# A minibinder against an RbsD/FucU transport family protein

The target, a bacterial RbsD/FucU transport family protein: MLKGIPSILSPELLKVLMEMGHGDEIVLGDGNFPAASHAKRLVRCDGHGVPELLEAVLALFPLDTYGDQPVSLMAVVPGDPVQPVIWETYGELIGRHLPRAPMGQLERFAFYARAKEAYAIVATSESALYANIILRKGVVT

The starting binder, 94 residues long: MKKLTAQERLREVAKEISELLDEFKEEYGDDISAEDFAEYLKDYGYEPENFYERGNILYGDLVVIGSDEAYRIGIDEEVLDILFVMPSKALKNQ

The site covers a target helix (Trp87 to Arg96), the loop and strand that follow it (Leu98 to Gln105), and nearby Asp68, Gln69 and Leu73. The binder's fifth strand pairs with the backbone of target Arg100, Ala101 and Met103, flanked by other strands and the first helix.

All structures and outcomes here are computed predictions, and none is measured in the laboratory. Each candidate is built on, and compared with, the reference: the best design so far. Substitutions always refer to the binder.

## Around the target's helix and Arg100

Q: Binder Leu21 grazes target Arg100, and its neighbour in the first helix, Asp22, forms a salt bridge with it. Is L21Q/D22E an upgrade?

A: No, a predicted downgrade. Gln21 still only brushes Arg100, while Glu22 makes no stable contact. Binder Ser18 gains a hydrogen bond to the arginine, but binder Asp81 loses its salt bridge there. Disturbed charge pairing may explain the decline, though neither substitution is tested alone.

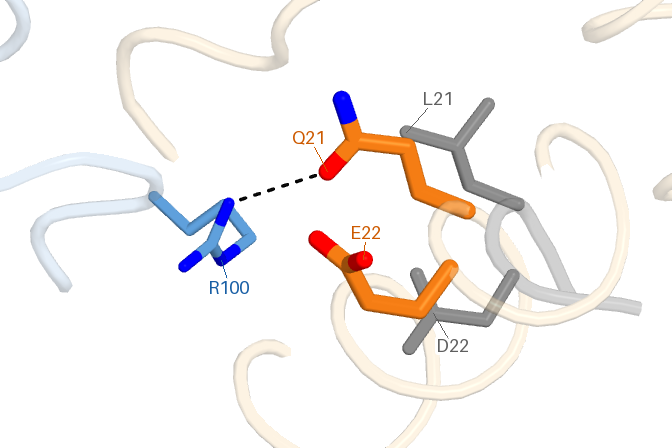
L21Q/D22E beside target Arg100, with old side chains in gray, new ones in orange and target residues in blue. The close-ups each come from a single predicted structure, whose polar contacts are dashed; a bond that most other predictions lack is treated as absent in the text.

Q: Ile57, on the binder's third strand, rests against target Glu92. Does I57M enhance binding?

A: No, predicted binding is essentially unaltered. Methionine keeps the contact, and Glu92 also gains a hydrogen bond from binder Tyr59 and packing from binder Leu83. Either hydrophobic side chain seems able to cover the glutamate's carbon stem.

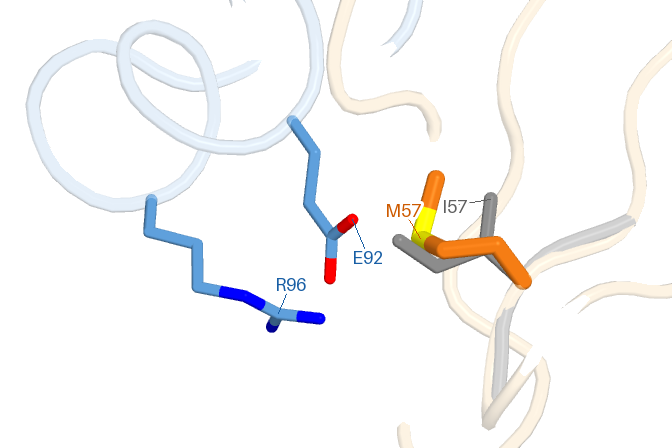
I57M with target Glu92 and Arg96.

Q: Leu83, on the binder's fifth strand, lies against target Gly95 and Arg96 and makes backbone hydrogen bonds with Arg100 and Ala101. Which binds more strongly, L83F or the reference?

A: The reference is predicted to, by a large margin. Phe83 reaches target Glu92 but loses the backbone bond to Ala101, and binder Asp76 loses its salt bridge to Arg96. The rigid ring probably fits poorly against the helix and disturbs the strand pairing.

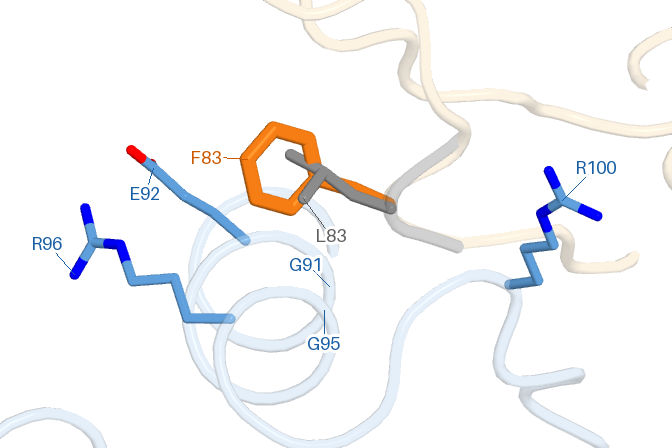
L83F with target Gly91, Glu92, Gly95, Arg96 and Arg100.

## The Asp68 loop

Q: Arg11, in the binder's first helix, leans on target Asp68 without forming a salt bridge. Is R11N something I'd regret ordering?

A: No, it improves predicted binding. Asn11 keeps the packing and adds a hydrogen bond to the backbone of Asp68. A short amide plausibly suits this loop better than a long, flexible arginine whose charge goes unpaired. R11N joins the reference.

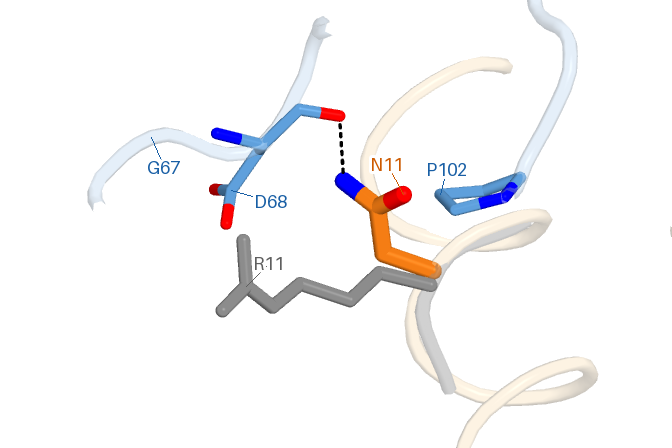
R11N with target Gly67, Asp68 and Pro102.

## The paired strand

Q: Binder Ile82 makes a backbone hydrogen bond with target Arg100 and also packs against it. Is I82T an upgrade?

A: No, the model calls it a downgrade. Thr82 preserves the backbone bond but gives up the packing, although binder Ser18 gains a hydrogen bond to Arg100. Threonine is branched like isoleucine, but smaller and more polar, so it likely gives the arginine's carbon chain less support.

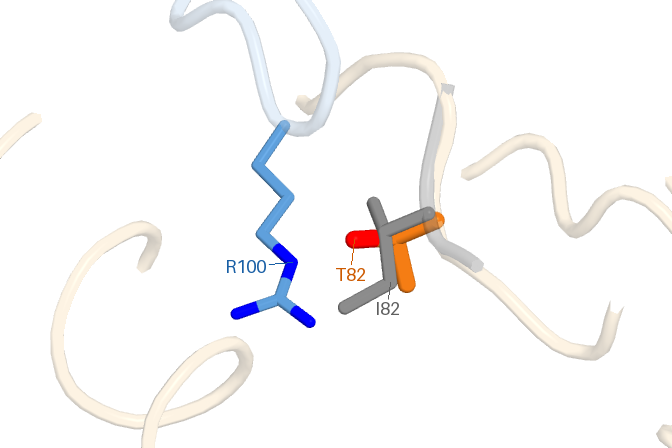
I82T beside target Arg100.

Q: Binder Asp81 forms a salt bridge with target Arg100. Does D81E enhance binding?

A: No, computed binding stays about the same. Glu81 retains the bridge and adds packing against target Pro99 and Arg100. The charge seems to matter more here than the side chain's length.

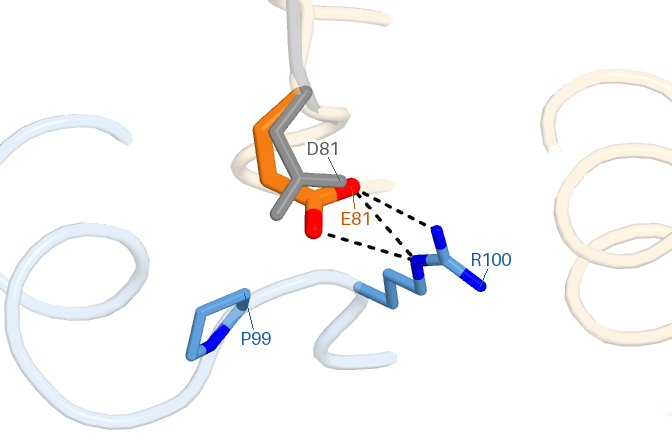
D81E with target Pro99 and Arg100.

Q: Binder Leu83 sits on target Gly95 and Arg96, its backbone paired with Arg100 and Ala101. How does L83Y rank against the reference?

A: The reference is predicted to bind more strongly. Tyr83 touches Glu92 and Gly95 but loses the Arg96 packing and the Ala101 backbone bond. Binder Asp76 parts from Arg96, and binder Ser18 trades packing on Arg100 for a hydrogen bond. As with phenylalanine, the ring appears to upset the pairing.

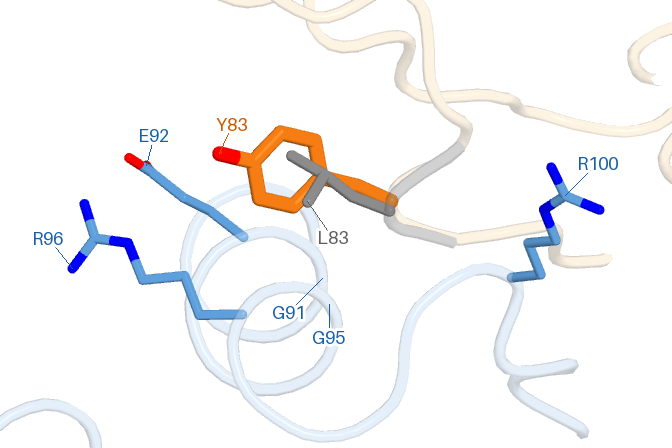
L83Y with target Gly91, Glu92, Gly95, Arg96 and Arg100.

Q: Would I regret ordering D81S, which replaces the binder aspartate bridging to target Arg100?

A: Probably; predicted binding gets much worse. Ser81 has no lasting target contact, and binder Pro87, at the strand's other end, stops packing on target Gln105. A new hydrogen bond from binder Ser18 to Arg100 does not compensate. Since glutamate is tolerated, the missing negative charge is the likely cause.

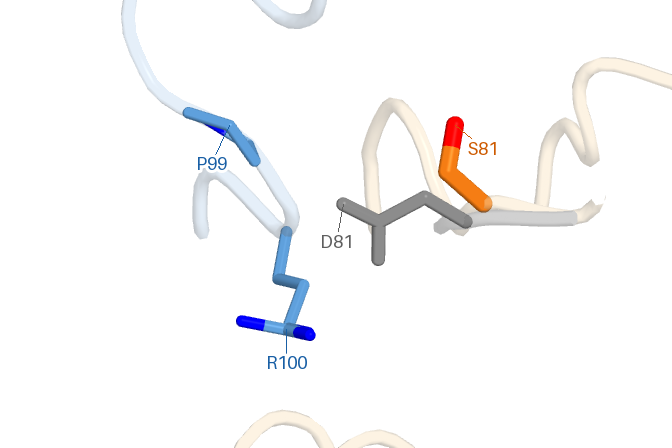
D81S with target Pro99 and Arg100.

Q: Is L83H an upgrade on the binder leucine that covers target Gly95 and Arg96 and pairs with Arg100 and Ala101?

A: No, it is modelled as a downgrade. His83 touches Glu92 and Gly95 and hydrogen-bonds to the Glu92 backbone. However, the Arg96 packing, the Ala101 bond and binder Asp76's salt bridge all disappear. Every ring tried here costs the Ala101 bond, which suggests a problem of shape more than polarity.

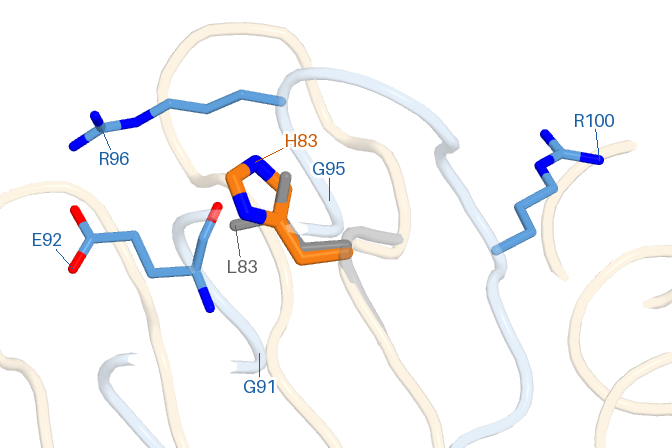
L83H with target Gly91, Glu92, Gly95, Arg96 and Arg100.

## Around Met103

Q: Binder Tyr59 packs against target Glu88, and binder Met86 against Trp87 and Met103. Does Y59H/M86E enhance binding?

A: No, it sharply reduces predicted binding. The model cannot place the binder reliably, so new contacts cannot be read. Putting a charged glutamate against hydrophobic Trp87 and Met103 is a plausible cause, but Y59H may contribute too.

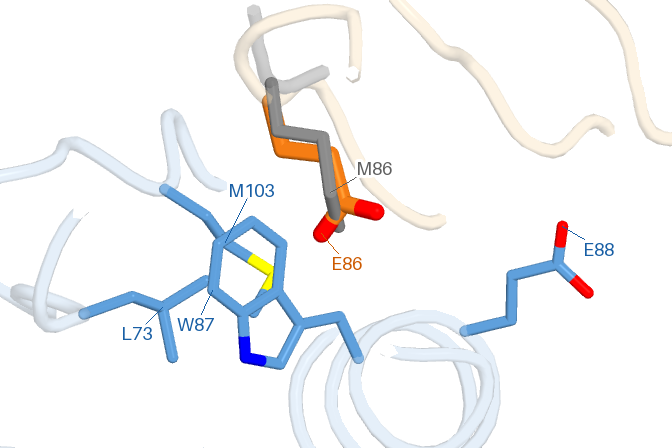
M86E laid onto the earlier design's pose, with target Leu73, Trp87, Glu88 and Met103.

Q: In the binder's first helix, Leu10 lies on target Pro102 and Met103, and Asp22 bridges to Arg100. Which binds more strongly, L10D/D22E or the reference?

A: The reference, by a wide predicted margin. This candidate has no dependable modelled position on the target. Aspartate would be a poor partner for nonpolar proline and methionine, but D22E also appears in an earlier weaker candidate, so the blame cannot be assigned.

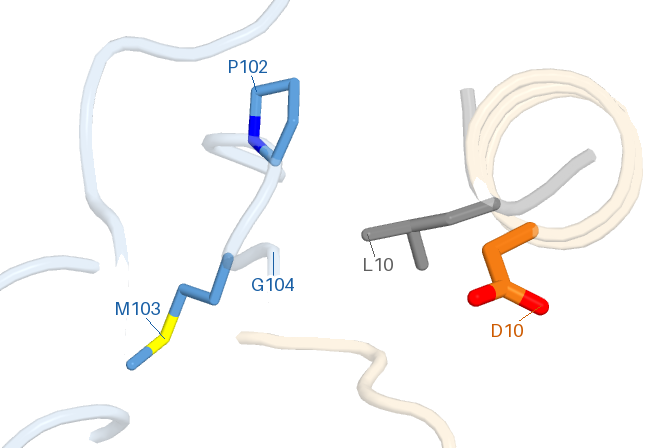
L10D with target Pro102, Met103 and Gly104.

## The face of the target's helix

Q: Asp76, on the binder's fourth strand, forms a salt bridge with target Arg96. Is D76Q an order I'd regret?

A: Not really; predicted binding is about unchanged. Gln76 makes no persistent contact, so this bridge looks dispensable, perhaps because water competes for the charges. Its loss alone is therefore unlikely to explain the results at position 83.

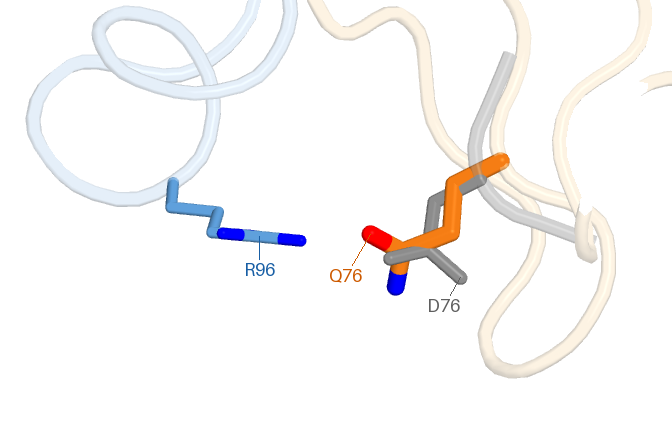
D76Q beside target Arg96.

Q: On the binder's third strand, Ile57 touches target Glu92 and Tyr59 touches Glu88. Is I57V/Y59F an upgrade?

A: Yes, a predicted upgrade. Val57 and Phe59 keep those contacts, while Glu92 gains a salt bridge from binder Arg54 and packing from binder Leu83. Trimming a methyl and a hydroxyl may let the sheet settle better on the helix, though neither substitution can be credited separately. Both join R11N in the reference.

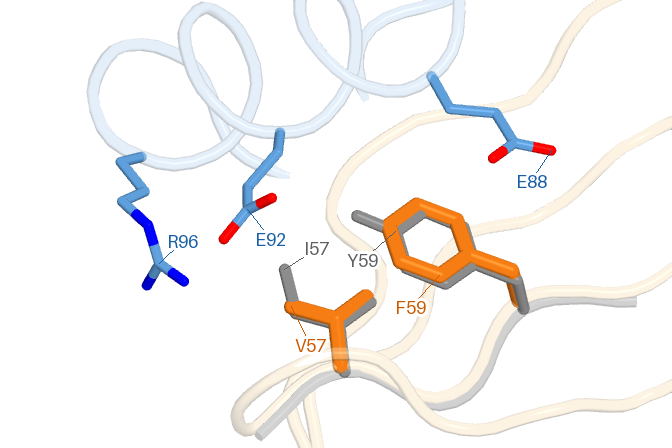
I57V/Y59F with target Glu88, Glu92 and Arg96.

## The first helix and the periphery

Q: Binder Gln7 hydrogen-bonds to the backbone of target Asp68 and touches Gln69, while binder Ser18 rests on Arg100. Does Q7N/S18G enhance binding?

A: No, modelled binding is much the same. Asn7 stays on Gln69 but moves its hydrogen bond to the backbone of target Gln105, and the Gly18 backbone bonds to Arg100. Binder Asn11 gains packing on Pro102 but loses a hydrogen bond to Asp68, and binder Pro87 lets go of Gln105. The gains and losses may simply cancel.

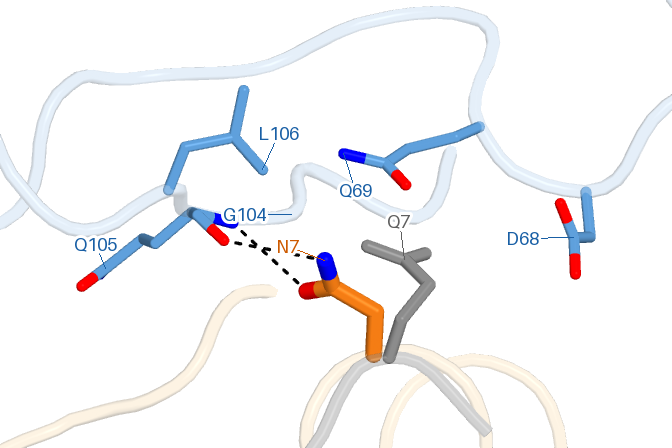
Q7N with target Asp68, Gln69, Gly104, Gln105 and Leu106.

Q: Glu78, in a binder loop, has no regular contact with the target. Rank E78K against the reference: which binds more strongly?

A: Neither; they look equivalent in the prediction. Lys78 also stays clear of the target, which probably explains why reversing the charge matters so little.

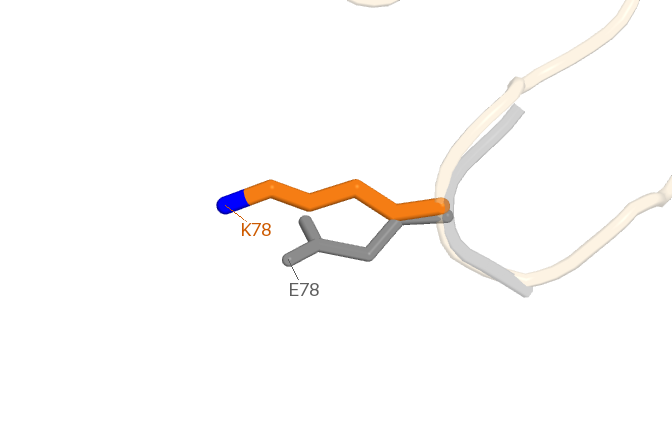
E78K, with no target residue close enough to be drawn.

Q: Gly60, on the binder's third strand, makes no stable target contact. Would I regret ordering G60A?

A: Not really; expected binding holds level. Ala60 does not engage the target either. Binder Ser18 gains a hydrogen bond to Arg100, and binder Arg54 exchanges its Glu88 salt bridge for a hydrogen bond to target Thr89, apparently with little net effect.

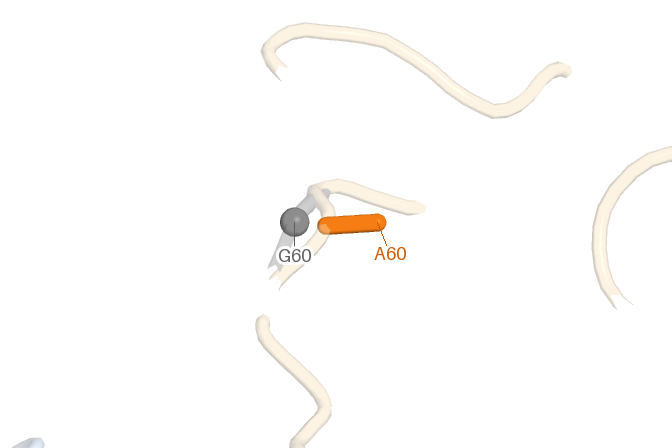
G60A, with no target residue near enough to show.

## What this target wants

The best design carries R11N/I57V/Y59F. It is predicted to bind far better than the starting binder, with a confidently modelled interface.

Its sequence: MKKLTAQERLNEVAKEISELLDEFKEEYGDDISAEDFAEYLKDYGYEPENFYERGNVLFGDLVVIGSDEAYRIGIDEEVLDILFVMPSKALKNQ

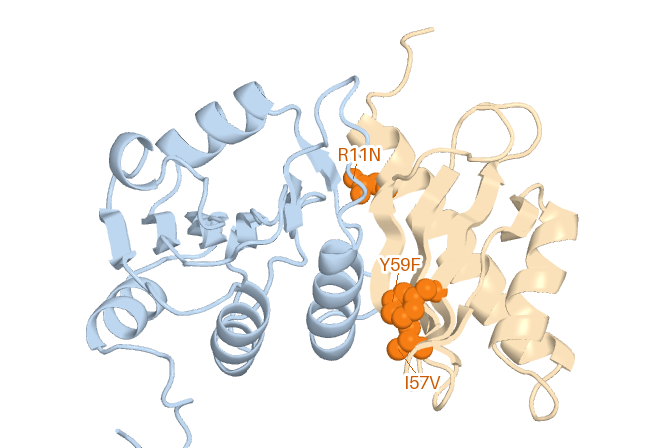
The final complex, with the target in pale blue, the binder in pale orange and side chains that differ from the start as orange spheres.

The predictions favor an intact backbone pairing between the binder's fifth strand and target Arg100, Ala101 and Met103. Along that strand, they prefer an acid at 81, hydrophobic isoleucine at 82 and leucine at 83. Serine at 81, threonine at 82 and aromatic rings at 83 are best avoided.

Elsewhere, they favor asparagine at binder position 11 for the target's Asp68 loop, and Val57 together with Phe59 against target Glu92 and Glu88. Binder Tyr52, Arg54 and Arg72 also engage Glu88, but are never varied. Keeping binder Leu10 and Met86 hydrophobic around target Met103, and Asp22 beside Arg100, looks prudent, although that evidence comes only from paired substitutions. Binder positions 60, 76 and 78 tolerate the changes tried, and extra contacts alone do not guarantee stronger predicted binding.